# Varying a nanobody against a BON domain-containing protein

A phenylalanine sits among leucines on a helix of the target, a BON domain-containing protein from Paracoccaceae, with charged side chains nearby. The binder facing it is a nanobody of 118 residues. All structures and binding effects described here are computed, and none has been measured.

Target sequence: MKKPIETPRNPMAAAPVNPPLVQPTDSALTGRVRQAIDGDGRLAGQNVTVAVRQGCVMLTGAVSKEFLRLLADARAGGVPGVLVVMNQLGVLQEGPMRQGPV

Starting nanobody: QVQLVESGGGLVQPGGSLRLSCAASGFTFSDYDFNWYRQVPGQGLEWVTSILNDGLVLYADSVKGRFTVSRDNPKSTVSLQMNSLKPEDTGVYYCMAETEADVDIEHWGQGTQVTVSS

Residues are numbered sequentially along each chain, not by an antibody scheme. Mutations are always in the binder, and each variant is compared with the parent, the best design so far.

At the start, binder W47, S50 and L58 lie against target F67. Binder D33 and D54 form salt bridges with target R42 and R75, respectively.

## L52->Y

Q: What does a tyrosine do at this CDR2 position?

A: L52->Y gives a large predicted loss. The leucine only grazes target F67, L71 and R75, and with tyrosine no reliable binding arrangement emerges. The ring may be too bulky for the space.

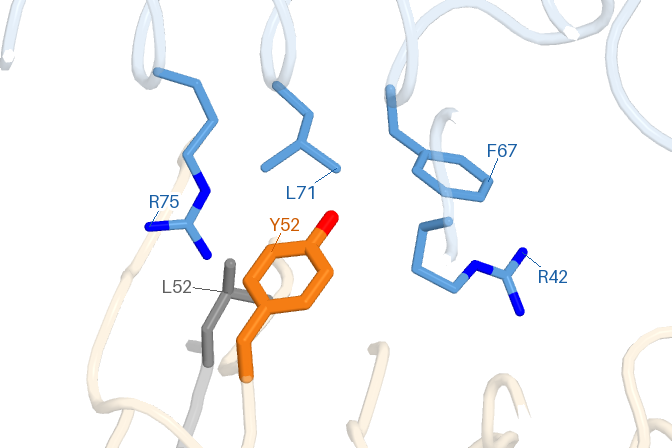
L52->Y near target R42, F67, L71 and R75, with the old side chain gray, the new one orange and target residues blue. These views use one predicted model apiece and draw its polar contacts as dashes; the description keeps to bonds found in a majority of the models.

## V103->L

Q: How does a longer hydrophobic side chain fare in CDR3?

A: V103->L brings a predicted gain and becomes the parent. Valine brushes target G41 and R42, while leucine also brushes target R98. The extra reach may help, though contacts this light explain little.

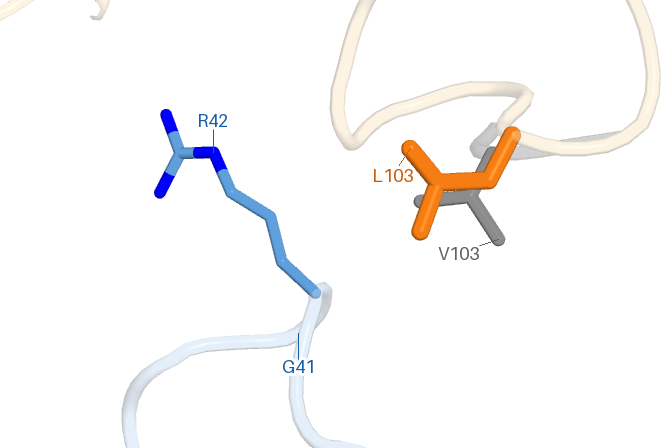
V103->L beside target G41 and R42.

## E100->K

Q: What follows from reversing this CDR3 charge?

A: For E100->K, the predicted loss is large. Glutamate lies near the like-charged target D40 but packs and pairs with target R42. Lysine instead hydrogen-bonds to the backbone of target G39, and binder D104 and E106 lose backbone hydrogen bonds to target Q99. In this parent, the forfeited bonds appear to outweigh any relief from repulsion.

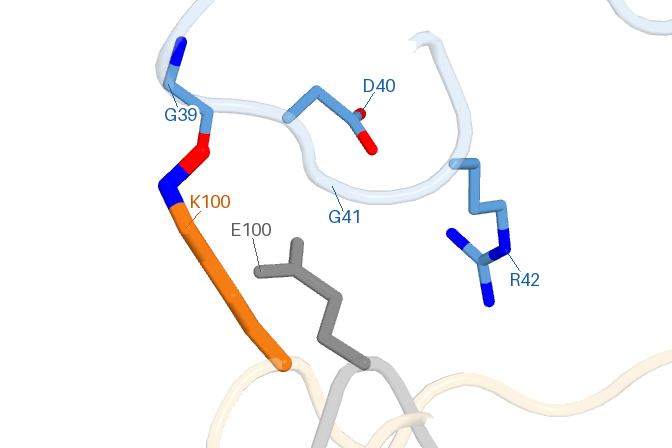
E100->K with target G39, D40, G41 and R42.

## D33->N/Y59->I/L103->I

Q: What happens when each CDR takes a mutation?

A: D33->N/Y59->I/L103->I ends in a large predicted loss. The parent has a salt bridge from binder D33 to target R42 and faint contacts from the other two positions. The variant cannot be placed with confidence. Removing the charge is a plausible cause, but no mutation is isolated.

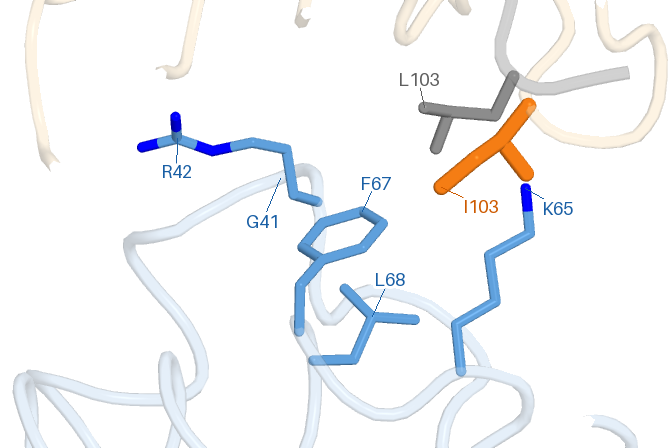
L103->I among target G41, R42, K65, F67 and L68.

## D33->Y/Y59->H/D104->S

Q: How do two new rings and a serine compare with the parent?

A: D33->Y/Y59->H/D104->S produces a large predicted loss. Binder Y33 rests against target R42 without a salt bridge, and H59 skims target L70 as tyrosine does. Binder S104 gives up the aspartate's salt bridge to target R98 and backbone hydrogen bonds to target R98 and Q99. Either lost acid could contribute.

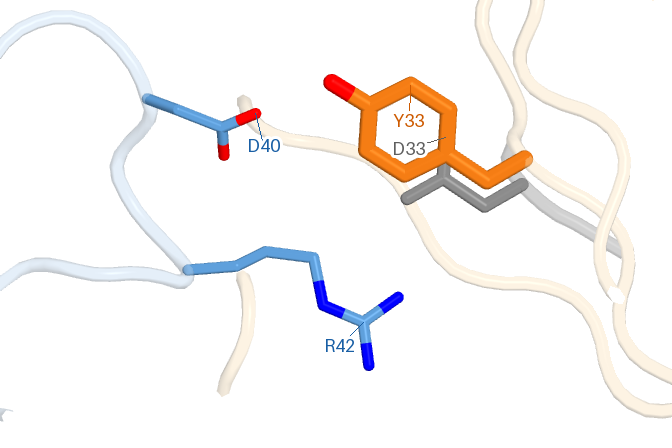
D33->Y near target D40 and R42.

## L58->Y

Q: What does an aromatic residue do against the target helix?

A: A large predicted loss follows L58->Y. The CDR2 leucine packs against target F67, L70 and L71, whereas tyrosine keeps only the leucines. The binder shifts, and its L56 leaves target A74. Despite new contacts elsewhere, the ring seems to fit the helix less well.

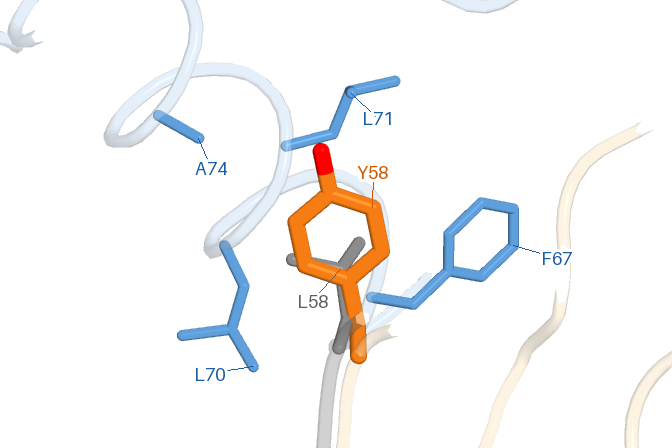
L58->Y facing target F67, L70, L71 and A74.

## E98->L

Q: What if this CDR3 acid becomes hydrophobic?

A: E98->L yields a predicted gain and is carried forward. Glutamate has no lasting target contact, but leucine packs against target K65 and F67, probably covering nonpolar surface. The binder shifts, bringing its L52 against target L71 and its E106 into a salt bridge with target K65. Binder D61 also moves away from the like-charged target E66.

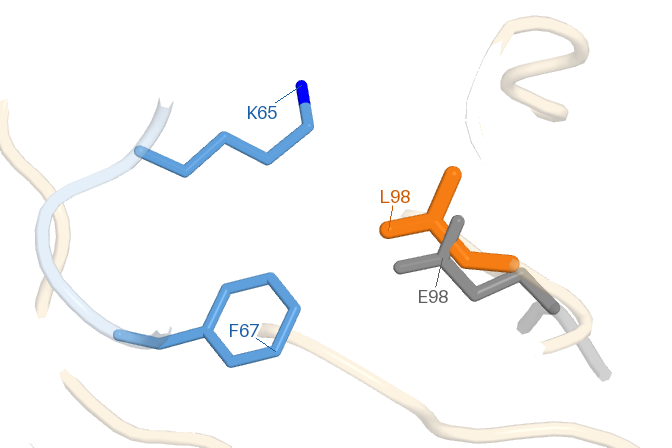
E98->L beside target K65 and F67.

## E100->K

Q: How does this charge reversal behave in the parent carrying L98?

A: Here E100->K leaves predicted binding about level, and the parent stays. Lysine keeps the packing against target R42 but replaces the salt bridge with a like-charge approach. It also ends the clash of charges with target D40, so the effects may cancel. The same mutation can evidently behave differently in different parents.

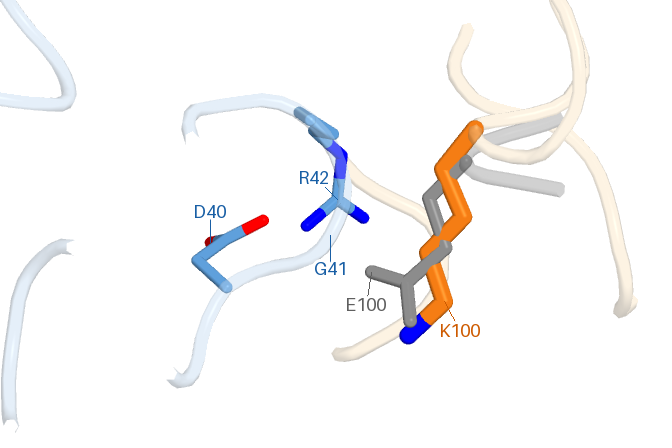
E100->K near target D40, G41 and R42.

## L52->M

Q: What comes of a flexible, unbranched side chain here?

A: L52->M results in a predicted loss. Both residues pack against target R42, F67 and L71, and binder L45 loses touch with target Q99. The contacts give no clear explanation, though leucine's compact shape may fit better than either methionine or tyrosine.

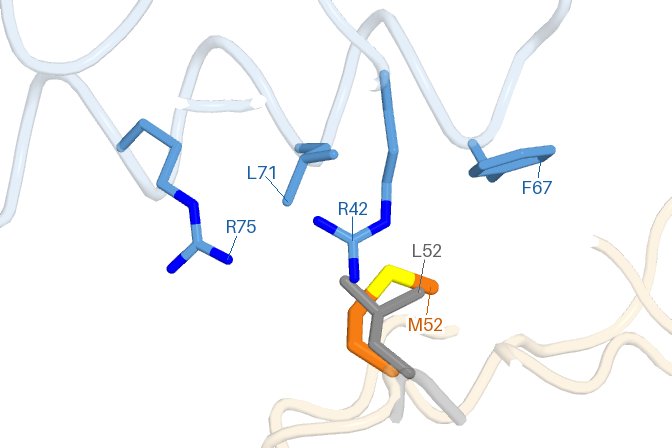
L52->M among target R42, F67, L71 and R75.

## N35->D

Q: What is the effect of turning this CDR1 amide into an acid?

A: N35->D causes a large predicted loss. Asparagine just reaches target F67, while aspartate makes no stable contact, and binder S50 and L52 also lose their packing on that ring. A charge beside this nonpolar patch is probably costly to shield from water.

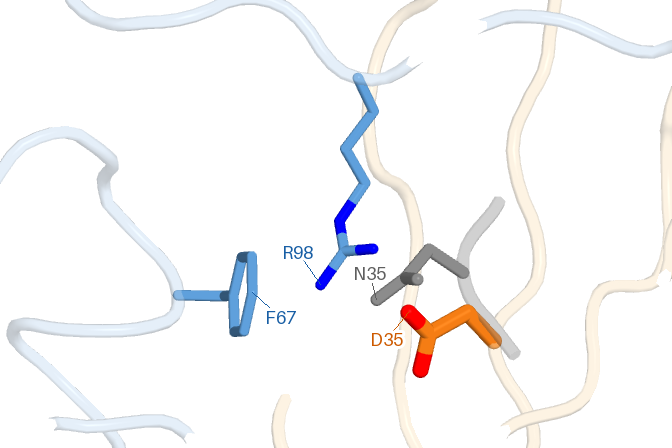
N35->D with target F67 and R98.

## D33->S

Q: How does serine compare with aspartate in CDR1?

A: The result of D33->S is a predicted loss. Aspartate packs and pairs with target R42, and serine does neither. Binder D54 picks up a salt bridge to that arginine, but binder E100 loses its own. This single mutation supports a role for the acid at position 33.

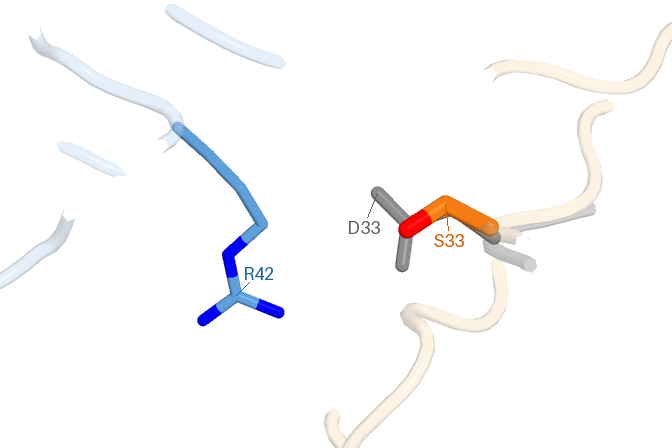
D33->S beside target R42.

## M96->D

Q: What does a charge do at the base of CDR3?

A: M96->D leads to a large predicted loss. Neither residue holds a target contact, although binder E106 loses its salt bridge to target R98. The cause may be indirect, with methionine supporting the loop's shape.

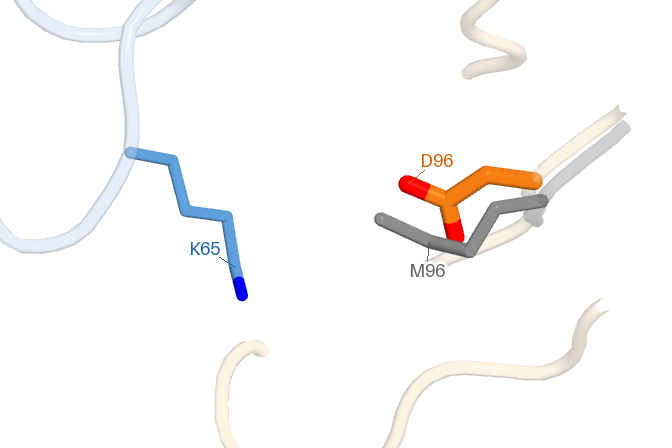
M96->D with target K65.

## S50->W/M96->D/E106->D

Q: How does a CDR2 tryptophan fare alongside two CDR3 aspartates?

A: S50->W/M96->D/E106->D shows a large predicted loss. Tryptophan extends serine's contact with target F67 to target R42, L68 and L71, and the binder shifts. Binder D96 has no steady contact, and the shorter D106 loses the salt bridges to target K65 and R98. Since M96->D is damaging alone, the tryptophan's own effect remains unknown.

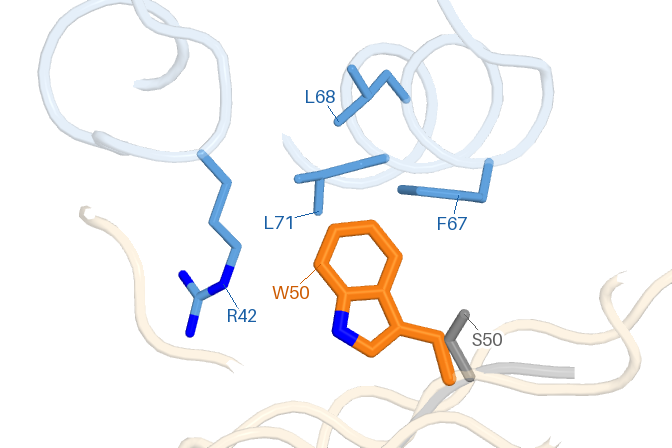
S50->W facing target R42, F67, L68 and L71.

## N53->D/L56->F/E100->K

Q: What happens when two CDR2 mutations join the charge reversal?

A: N53->D/L56->F/E100->K delivers a predicted gain and becomes the parent. At binder position 53, a hydrogen bond to target R42 becomes a salt bridge. Binder F56 packs against target L71 and A74, where leucine only grazes target L71 and R75. Binder K100 again lies against target R42, like charge and all. The lysine alone makes little difference in the same parent, so the CDR2 pair probably helps, but their shares cannot be separated.

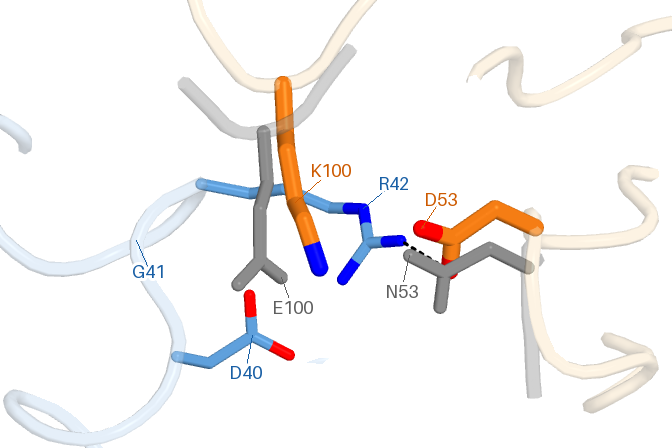
E100->K and N53->D around target D40, G41 and R42.

## A101->E

Q: What does an added acid in CDR3 do?

A: With A101->E, predicted binding is essentially unchanged, and the parent is kept. Neither side chain engages the target. Binder Y94 and W108 regain contact with target P101, to no evident benefit.

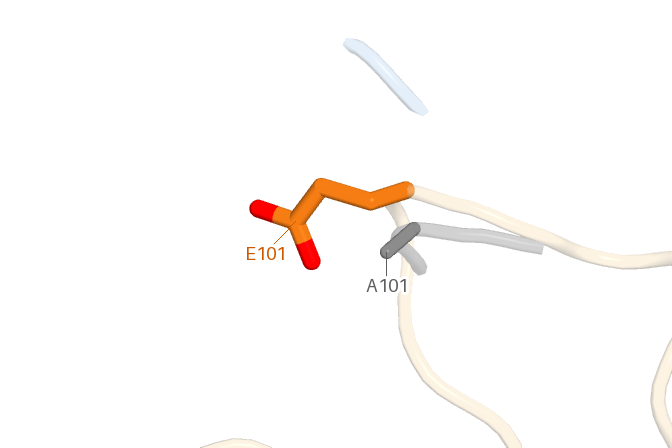
Close-up of A101->E, with no target residue near enough to draw.

## V57->A

Q: What comes of trimming this CDR2 valine?

A: V57->A registers neither a predicted gain nor a loss, so it is not adopted. Unlike its neighbors on either side, this position has no steady target contact, which probably explains the tolerance.

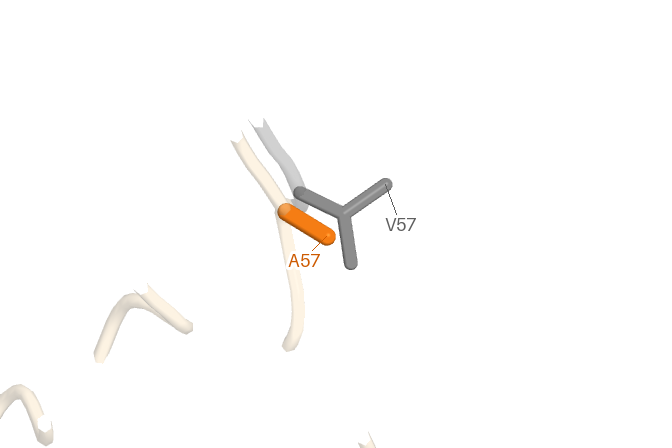
Close-up of V57->A, with no target residue within drawing range.

## D104->E

Q: What if this CDR3 acid is lengthened?

A: Predicted binding holds steady with D104->E, and the parent stands. The aspartate no longer pairs with target R98 in this parent, and the longer glutamate finds no lasting partner either.

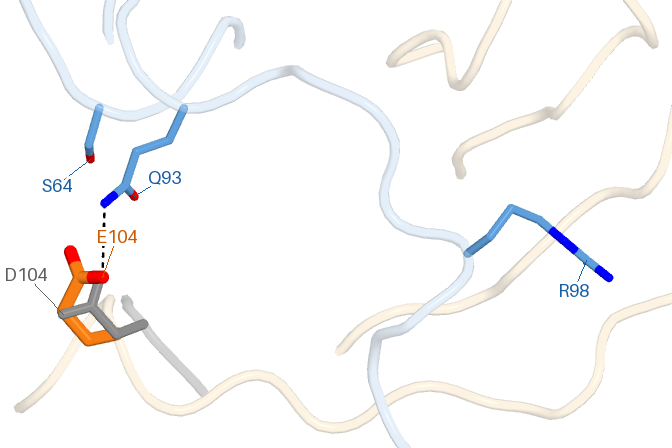
D104->E with target S64, Q93 and R98.

## S50->G

Q: What follows from removing this CDR2 side chain?

A: S50->G comes out about even in predicted binding and is not carried forward. Serine's contact with target F67 disappears, while binder L103 gains a backbone hydrogen bond to target K65. The serine contact seems minor, or is compensated.

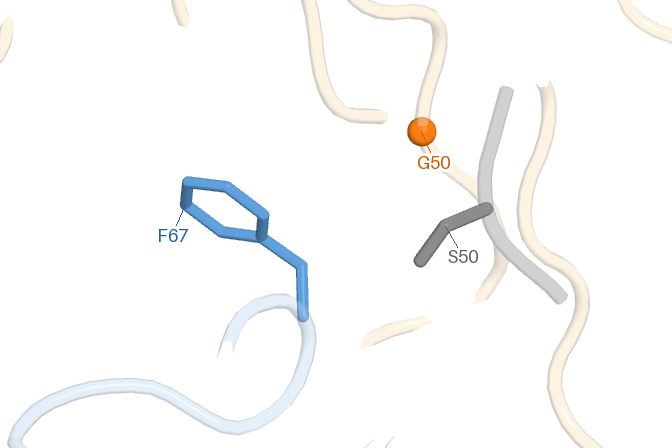
S50->G beside target F67.

## E106->S

Q: How does a small, neutral residue fare late in CDR3?

A: E106->S incurs a large predicted loss. Glutamate forms a salt bridge with target K65, whereas serine only brushes target Q99. The ion pair probably anchors this end of the loop.

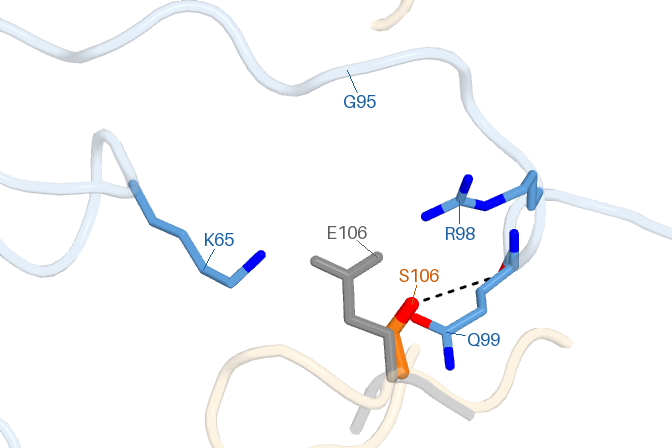
E106->S near target K65, G95, R98 and Q99.

## The resulting design

The best design overall carries N53->D/L56->F/E98->L/E100->K/V103->L. It shows a large predicted gain over the start, and its interface is modelled with confidence.

Final nanobody: QVQLVESGGGLVQPGGSLRLSCAASGFTFSDYDFNWYRQVPGQGLEWVTSILDDGFVLYADSVKGRFTVSRDNPKSTVSLQMNSLKPEDTGVYYCMALTKADLDIEHWGQGTQVTVSS

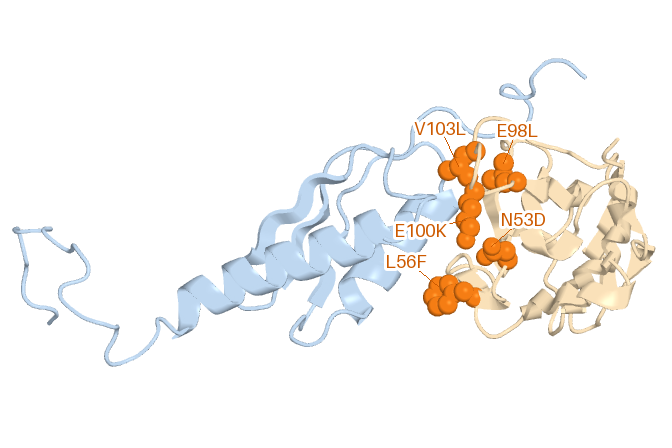
The final complex, with the target pale blue, the binder pale orange and side chains that differ from the start as orange spheres.

## What this target wants

The predictions favor hydrophobic cover for target F67 and its helical neighbors, supplied by binder W47, L52, F56, L58 and L98. Leucine does better than the alternatives tried at binder positions 52, 58, 98 and 103, the last packing against target R42 and L68.

Around that patch, they favor acids that reach the target's basic residues: binder D33 and D53 for target R42, and binder E106 for target K65. Support for D53 and F56 comes only from a combined variant. Binder positions 50, 57, 101 and 104 tolerate the single mutations tried, while the preferred charge at 100 depends on the parent.

The predictions argue against tyrosine at binder positions 52 and 58, aspartate at 35 and 96, and removing the negative charge at 33 or 106.